# Fitting a Nanobody to a DjlA Domain, Substitution by Substitution

The target is the co-chaperone DjlA N-terminal domain-containing protein from Myxococcia, and the sequence used here may be only one domain of it. The binder is a nanobody, a single antibody domain that reaches its target mainly through three loops, CDR1, CDR2 and CDR3. Every structure and every outcome below is computed; none comes from a binding experiment.

Target sequence: MINIRRATIFRLRDRLKETGARPSIVVASGDSVLARAGILPPEEAAAVQSIEPVLEMMFLMMAADGTLSEEERVVIRGAVRELTEGFVRSATINAMLTGYEEHLARDGQEARLDSIVATLGDDAPGAESAFILAAAVAFADEKIEDAENELLDTFAEKAGISEERANQLLDELEQDWKTES

Starting nanobody: QVQLQESGGGLVQAGGSLRLSCAASGHTLLIRGMGWFRQAPGKEREFVGAIVRYDGRTSYADSVKDRFTISRDNAKNTVYLEMNNLKPEDTAVYYCAAMNLLFESWDDEELYNYWGQGTQVTVSS

A model of the two together, with the target as the first chain:
């Protein structure tokens, strides 16, 4: 069972609240993972915008064969509800996850990673949030698969997170583990 | 894939010195700790020492603490084990190992995700 520490979740929530405003995602509407979710209330739409690239990164880390188990979906829904203070409904999260599965099958992992980085743009706090959440997922069972290691390393490179900065973020994550022991 | 390659083993006289190297290749961002274990014939593998790659903190088994030194060269993704004042009981196959997350139990071999093939060190009396 993937277990993300509460201190990590709270720190990510604060980082997401500090992320600068991004343009509304109304581009390529037929291709959007939100197309299946229907019309979103304004506060849910805002919360989705803040977490979308972070959630897709979490999806890529967890989807071993390009799909998620129901147990993994439960973990993701719990994390997203905590990160967005409950403003994103389970139905919306499920629609997004289904869309990520379809996009991964269509485009492959590298293309999806490039899409995440493009969406983040110059949003360094957002990129760091995605890195921290992905790392927390990878470390949850104390062993990291080679594929997870490669994916996270590649993301940091593409997102412009230096090795020094990545290690500082990982230090914070390790401290969260020690605090809850 | 992360790969670890040891080198520098051999035969040495008691009281002598030897330097082992361990080069890491592949995606090494999440390799936050590297260490050395050893296994003498007929015995269980035991912890020798470890180093945090990014800041250089070290930990050693009591049996080697004042004789062995671990250092790093991050530009080469390489960790070294400098062994001084060698004794016959140091004879073993020495293994390089790497871990992704730094728990306080650096001597727990189950926390190490990657292992080298081992290099023989033989100390003659």
């Amino acid at each position: 069972m993937i277990n993300i520490r509460r201190a990590t979740i709270f720190r990510l929530r604060d980082r997401l609240k500090e992320t600068g405003a991004r343009p509304s995602i109304v581009v390529a509407s037929g291709d959007s993972v939100l197309a299946r979710a229907g019309i979103l209330p304004p506060e849910e739409a805002a919360a989705v915008q803040s977490i979308e690239p972070v959630l897709e990164m979490m999806f890529l880390m967890m989807a071993a064969d390009g799909t998620l188990s129901e147990e993994e979906r439960v973990v993701i829904r719990g994390a997203v509800r905590e990160l967005t203070e409950g403003f994103v409904r389970s139905a919306t999260i499920n629609a997004m996850l289904t869309g990520y599965e379809e996009h991964l099958a269509r485009d492959g992992q590298e293309a999806r990673l490039d899409s995440i980085v493009a969406t983040l743009g110059d949003d360094a706090p957002g990129a760091e949030s995605a890195f921290i959440l992905a790392a927390a997922v990878a470390f949850a069972d104390e062993k990291i698969e080679d594929a997870e290691n490669e994916l996270l390393d590649t993301f940091a490179e593409k997102a412009g997170i230096s090795e020094e900065r990545a290690n500082q973020l990982l230090d914070e994550l390790e401290q969260d583990w020690k605090t809850e022991s | 894939q992360v790969q670890l390659q040891e080198s520098g083993g051999g035969l040495v006289q008691a009281g002598g010195s030897l330097r082992l190297s361990c080069a890491a290749s592949g995606h090494t961002l999440l390799i936050r700790g590297m260490g050395w274990f050893r296994q003498a014939p007929g015995k269980e593998r035991e912890f020798v020492g470890a180093i945090v790659r990014y800041d250089g903190r070290t930990s050693y088994a009591d049996s080697v603490k004042d004789r062995f030194t671990i250092s790093r060269d991050n530009a080469k993704n390489t960790v070294y084990l400098e062994m001084n004042n060698l004794k016959p009981e140091d004879t073993a196959v020495y293994y390089c190992a790497a871990m992704n997350l730094l728990f306080e139990s650096w001597d727990d071999e189950e926390l190490y995700n990657y292992w080298g093939q081992g290099t023989q060190v033989t100390v003659s009396s």

Residues are numbered sequentially along each chain as shown, not by an antibody scheme.

The site on the target is built mostly from helices, with a short loop at E142, K143 and I144. It mixes greasy residues (F131, F139, L152, L170, L173, W177) with many acids (D146, E150, D153, E163, D171, E174) and a few bases such as K178.

In the starting model, CDR1 does much of the work. The binder's L29 sits against F131, D153, E163 and A166, while L30 fills a pocket formed by F139, I144, N149, L152 and L170. H27 hydrogen-bonds to N149 through its backbone and also to D153. R32 forms salt bridges with D171 and E174 and a hydrogen bond to N167. In CDR2, Y54 reaches N167 and D171. CDR3 adds N100 against I144, L101 against F139, L102 beside E174, F103 beside E142, and Y114 hydrogen-bonded to D146.

Each design below changes several binder residues at once and is compared with the baseline, the best design so far.

## 1. L29->I, L102->F, F103->G

This design reshapes one CDR1 side chain and two neighbors in CDR3. Engineered into the baseline, the three substitutions are predicted to tighten binding to the target.

I29 keeps F131, D153 and A166 but gives up E163. L102 had rested only on the target's E174, with a backbone hydrogen bond there; F102 instead packs against F139, L173, E174 and W177. G103 loses the old contact with E142. Elsewhere, the binder's R53 gains a hydrogen bond to N167. A likely reason is that an aromatic ring at 102 suits the greasy, aromatic surface around F139 and W177. All three substitutions carry forward into the new baseline.

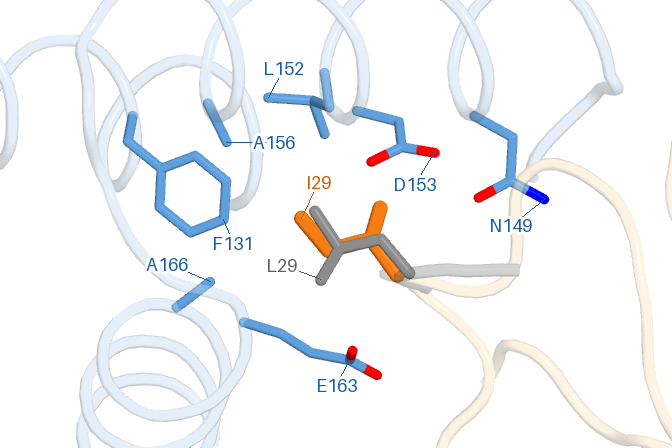
Close-up of L29->I, with the old side chain in gray, the new one in orange and target residues, including F131, D153 and A166, in blue. These views use one predicted model apiece and draw its polar contacts as dashes; the text goes by what most predictions agree on, which may be fewer bonds.

## 2. H27->N, I29->A, Y114->N

Two CDR1 residues and one in CDR3 become smaller. With these substitutions, the binder is predicted to rank far below the baseline.

In the baseline, H27 touches N149, E150 and D153, I29 packs on F131, D153 and A166, and Y114 hydrogen-bonds to D146 and N149. The model places none of the three replacements with confidence, so their contacts cannot be read. The smaller side chains may simply offer too little surface to hold those places. The baseline stays as it was.

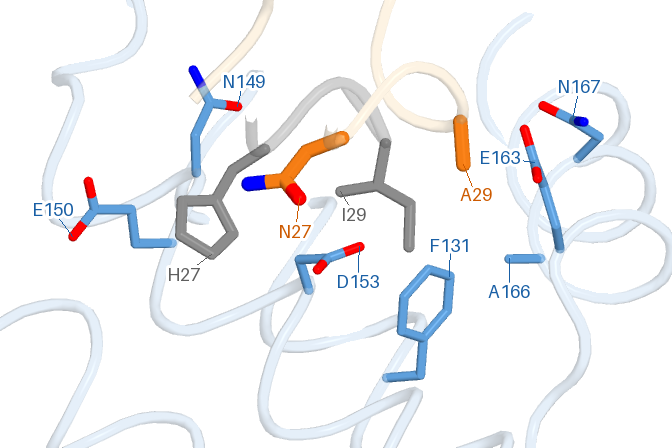
Close-up of H27->N and I29->A, with target residues including F131, N149, E150 and D153.

## 3. Y54->A, L101->F, E104->D

One CDR2 residue is cut back to a methyl group, while CDR3 receives an aromatic ring and a shorter acid. For the binder carrying these substitutions, the association with the target is predicted to be disfavored relative to the baseline.

Y54 had packed on D171 and E174 and hydrogen-bonded to Q175; A54 keeps only E174. F101 leaves E142 for a faint contact with F139, and D104 only grazes K178, where E104 had formed a salt bridge. The lost bulk and hydrogen bond at 54 probably contribute, though the three effects cannot be separated. The baseline is unchanged.

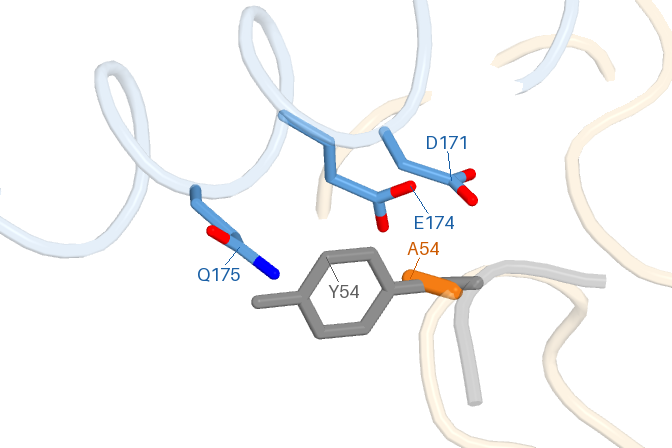
Close-up of Y54->A, with target residues D171, E174 and Q175.

## 4. V52->K, E104->D

A greasy CDR2 residue becomes a positive one, and the acid at 104 is again shortened. When introduced into the baseline, this pair is predicted to improve binding to the target.

V52 had no steady contact; K52 comes lightly against E174. D104 this time keeps the salt bridge with K178. The binder's framework residue N77 also gains a hydrogen bond to E163, and the backbone of G103 gains one to E174. Placing a positive charge near the acidic E174 is a plausible source of the gain. Both substitutions join the baseline.

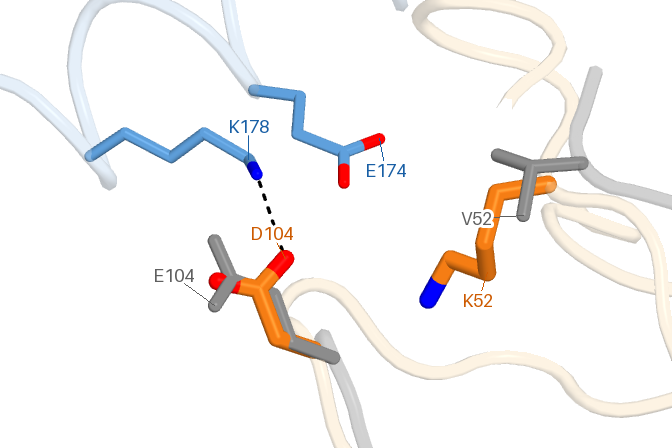
Close-up of V52->K and E104->D, with target residues E174 and K178.

## 5. L30->W, N100->F, G103->H

Three positions receive larger, ringed side chains. Engineered into the baseline, they are predicted to loosen binding to the target by a wide margin.

W30 still packs on F139, N149, L152 and L170, and even hydrogen-bonds to N149, but it loses I144. F100 has only weak contact with F139, I144 and N149. H103 brushes W177, and the backbone hydrogen bond from position 103 to E174 is gone. H27 also loses its backbone bond to N149. Perhaps the added bulk crowds this part of the interface. The baseline remains in place.

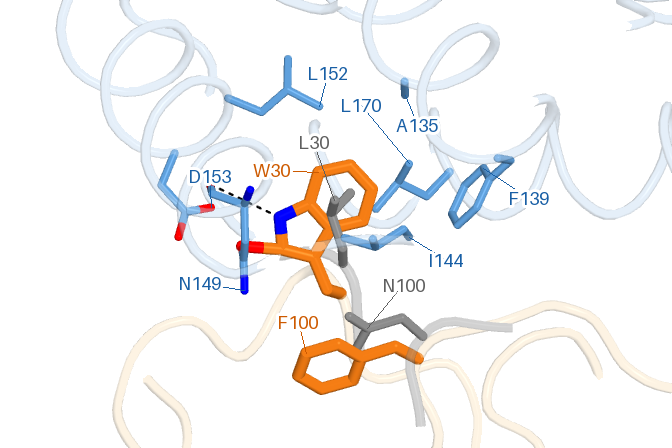
Close-up of L30->W and N100->F, with target residues including F139, I144, N149 and L170.

## 6. T28->I, Y54->W, F102->Y

This design swaps one aromatic for another at 54 and 102, and a polar residue for a greasy one at 28. With these substitutions, the binder is predicted to rank far below the baseline.

F102 had packed among F139, L173, E174 and W177, whereas Y102 touches only E142. W54 trades D171, E174, Q175 and K178 for E163 and N167, with a hydrogen bond to N167. I28 shifts from slight contact with E163 to slight contact with D153. The extra hydroxyl of tyrosine may sit poorly in the greasy pocket that held F102. Nothing is carried forward.

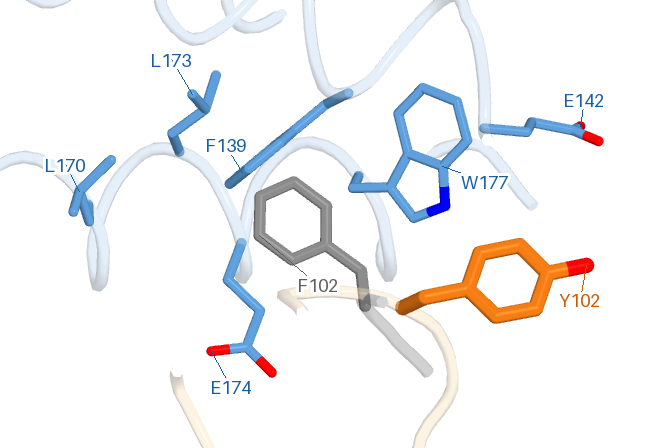
Close-up of F102->Y, with target residues including F139, E142, L173 and W177.

## 7. G33->V, S105->D, E110->D, N113->S

One CDR1 residue and three in CDR3 change together. For the binder carrying them, the association with the target is predicted to be favored over the baseline.

None of the four positions has a steady contact with the target, before or after. The differences appear elsewhere: K52 now forms a salt bridge with E174 and R53 one with E163, while R32 gains a hydrogen bond to N167. R53 gives up its own contacts with N167, and Y54 no longer packs on E174. The new salt bridges could help, but the contacts do not show how these four substitutions would produce them. All four enter the baseline.

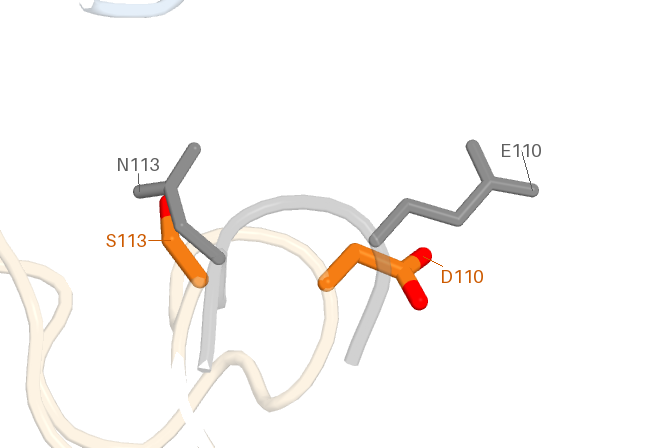
Close-up of E110->D and N113->S, with no target residue close enough to be drawn.

## 8. T28->V, D104->N, Y114->I

Each substitution here removes a hydroxyl or a charge. When introduced into the baseline, they are predicted to impair binding to the target.

T28 had a hydrogen bond to E163; V28 only skims D153. N104 still hydrogen-bonds to K178 but can no longer form a salt bridge. Y114 loses its hydrogen bond to D146, and I114 finds no steady contact. Losing polar partners on a charged surface is a reasonable explanation. The baseline holds.

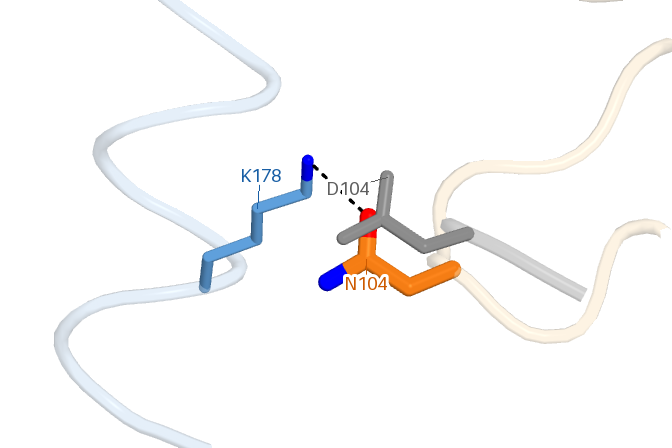
Close-up of D104->N, with target residue K178.

## 9. I29->Q, Y54->R

A greasy CDR1 residue becomes polar, and the CDR2 tyrosine becomes positively charged. Engineered into the baseline, the pair is predicted to loosen binding to the target greatly.

On contacts alone this is surprising. Q29 keeps F131, D153 and A166 and adds a hydrogen bond to D153. R54 exchanges E164 for Q168 and D171, keeps N167, and forms a salt bridge with D171. The contacts therefore do not explain the result; one possibility is the cost of placing a polar amide beside F131 and A166. The baseline is retained.

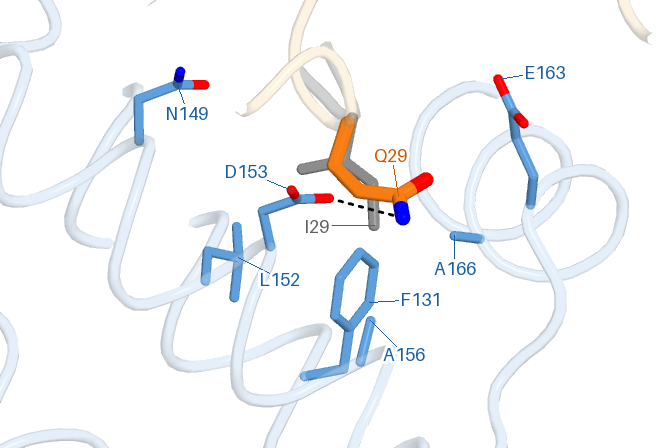
Close-up of I29->Q, with target residues including F131, D153 and A166.

## 10. L30->V, K52->R

Both substitutions are conservative: a shorter greasy side chain in CDR1 and a different positive one in CDR2. With them, the binder is predicted to rank below the baseline.

V30 holds I144 and N149 but loses F139, L152 and L170. R52 loses the salt bridge with E174 and lies near K178, a like charge. N100 and L101 gain contacts around I144 and K143, while R32 drops its hydrogen bond to N167. Valine is probably too small to fill the pocket that leucine occupies. The baseline does not change.

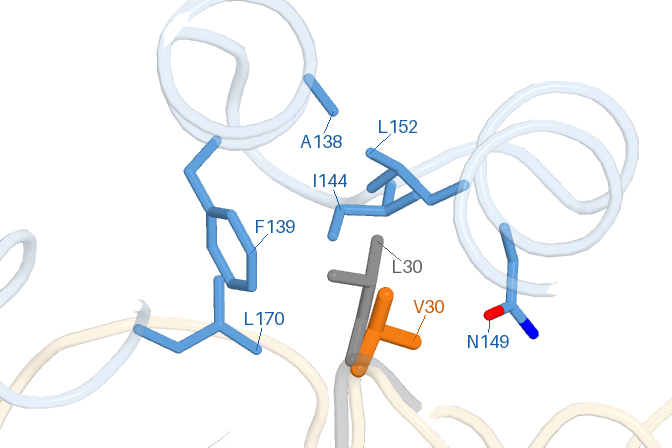
Close-up of L30->V, with target residues including F139, I144, L152 and L170.

## 11. R32->Q, N100->F, F102->L

A charge is removed in CDR1, and an aromatic ring is added at one CDR3 position and removed at another. For the binder carrying these substitutions, the association with the target is predicted to be strongly disfavored relative to the baseline.

R32 had joined D171 and E174 by salt bridges and N167 by a hydrogen bond; Q32 makes only faint contact with F139, L170 and E174. F100 packs on I144 and N149. L102 keeps F139, E174 and W177 but not L173. The loss of positive charge beside two acids is a likely contributor. The baseline stands.

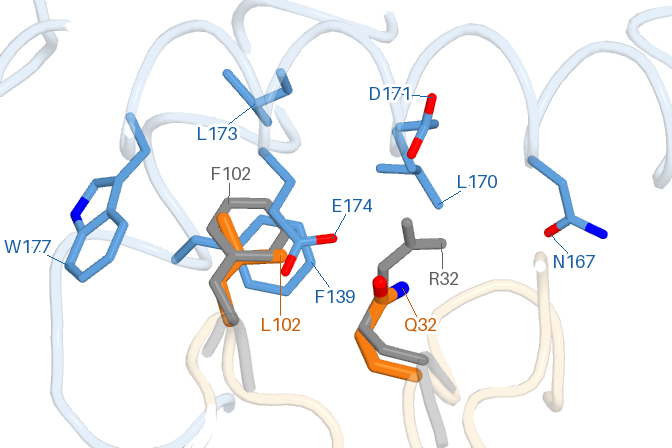
Close-up of R32->Q and F102->L, with target residues including F139, D171, E174 and W177.

## 12. G26->T, F102->M, G103->F

A flexible greasy chain replaces the ring at 102, a ring replaces glycine at 103, and G26 in CDR1 gains a side chain. When introduced into the baseline, these substitutions are predicted to impair binding to the target severely.

M102 keeps only E174 of the four residues F102 had touched. F103 has no steady contact, and the backbone hydrogen bond from 103 to E174 disappears. H27 also loses its contacts with N149 and E150. Methionine, lacking a ring, may be a poor substitute beside F139 and W177. The baseline is kept.

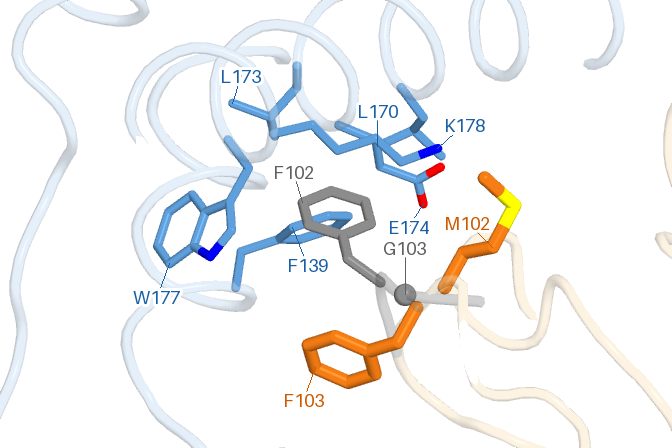
Close-up of F102->M and G103->F, with target residues including F139, L173, E174 and W177.

## 13. I31->V, F102->H, D104->E

Position 102 becomes a more polar ring, 104 returns to the longer acid, and I31 in CDR1 is trimmed. Engineered into the baseline, the three are predicted to loosen binding to the target.

H102 has only light contact with F139, E142 and E174. E104 preserves the salt bridge with K178, so that link alone does not account for the result. V31 moves from a slight touch on N167 to one on N149, and L30 loses F139. Histidine's polarity probably suits the greasy pocket less well than phenylalanine does. The baseline is untouched.

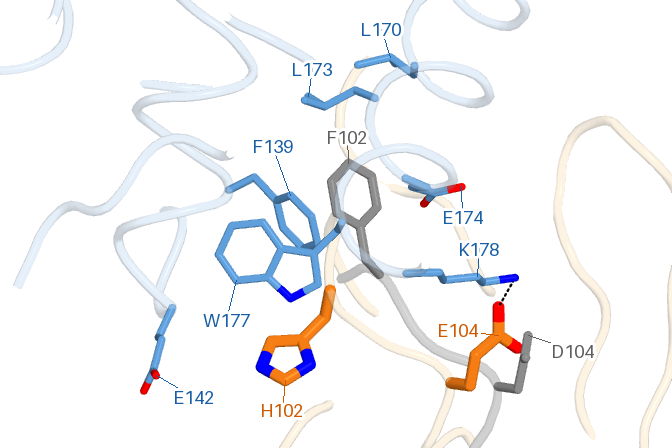
Close-up of F102->H and D104->E, with target residues including F139, E174, W177 and K178.

## 14. K52->R, L101->R, F102->I

Two arginines are introduced, and the ring at 102 gives way to a branched greasy side chain. With these substitutions, the binder is predicted to rank far below the baseline.

R52 again loses the salt bridge with E174 and sits near K178. R101 replaces packing on E142 with a hydrogen bond to that residue's backbone. I102 retains F139, E174 and W177 but loses L173, and the backbone bond from G103 to E174 is missing. Repulsion between R52 and K178 may be part of the cause. The baseline continues.

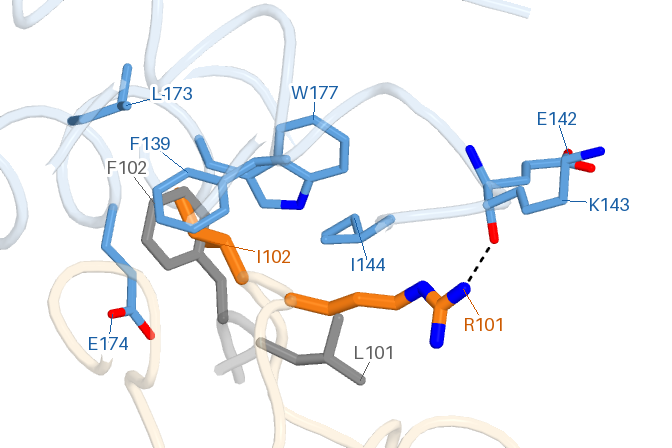
Close-up of L101->R and F102->I, with target residues including F139, E142, E174 and W177.

## 15. R32->W, N100->G, F102->L

R32 becomes a large aromatic, N100 loses its side chain, and leucine appears at 102. For the binder carrying these substitutions, the association with the target is predicted to be heavily disfavored relative to the baseline.

W32 still packs on F139, L170 and E174, but the salt bridges and the hydrogen bond to N167 are gone. G100 barely meets F139 and I144, and L102 again lacks L173. New hydrogen bonds around K143, I144 and N149 do not offset this in the prediction. The surface contact of W32 probably cannot replace arginine's charge. The baseline is not replaced.

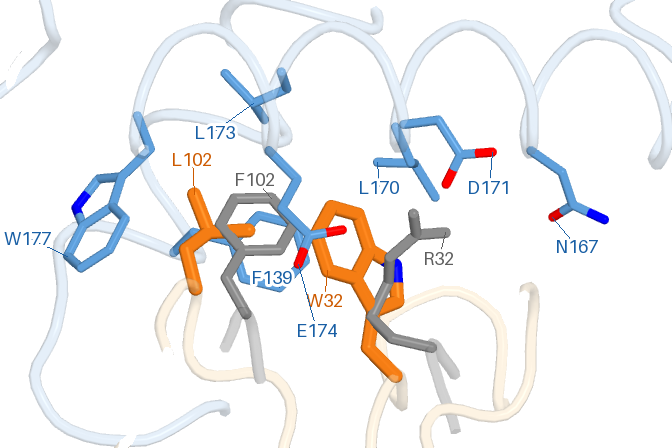
Close-up of R32->W and F102->L, with target residues including F139, N167, D171 and W177.

## The best design and what this target wants

The best design is the baseline set by design 7. It carries L29->I, G33->V, V52->K, L102->F, F103->G, E104->D, S105->D, E110->D and N113->S, and is predicted to bind far better than the start, through a confidently modelled interface.

Final nanobody: QVQLQESGGGLVQAGGSLRLSCAASGHTILIRVMGWFRQAPGKEREFVGAIKRYDGRTSYADSVKDRFTISRDNAKNTVYLEMNNLKPEDTAVYYCAAMNLFGDDWDDEDLYSYWGQGTQVTVSS

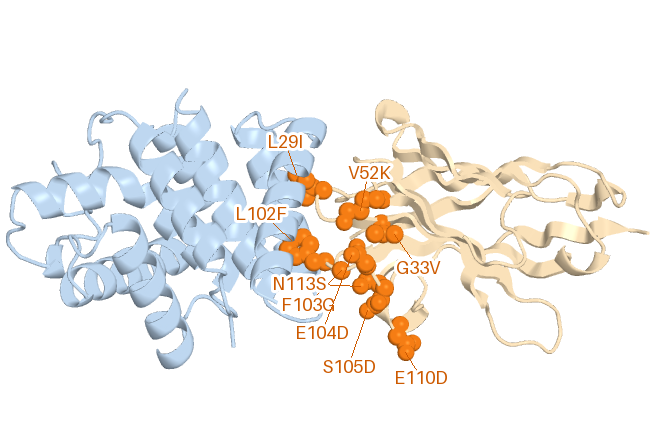
The whole final complex, with the target in pale blue, the binder in pale orange and the side chains that differ from the start as orange spheres.

Because every design combined substitutions, these lessons are what the predictions favor, not proven effects of single residues.

In CDR1, they favor a mid-sized greasy side chain at 29, facing F131 and A166, and leucine at 30, where both a larger and a smaller replacement appeared in weaker designs. They favor arginine at 32, between D171 and E174; neither a neutral polar residue nor an aromatic one kept its salt bridges. H27 and T28 are best left alone, as polar partners for N149, D153 and E163.

In CDR2, lysine at 52 suits E174, whereas arginine there lay near K178 in two weaker designs. Tyrosine at 54 outlasted alanine, tryptophan and arginine, though contacts alone do not explain why.

In CDR3, phenylalanine at 102 is the clearest preference: tyrosine, histidine, leucine, isoleucine and methionine all featured in weaker designs. Glycine at 103 leaves room for a backbone bond to E174. An acid at 104 pairs with K178, but the choice between aspartate and glutamate remains unsettled. N100, L101 and Y114 also look best kept.

The things to avoid are polar groups in the greasy pockets, lost charge beside the acids, and new positive charge near K178.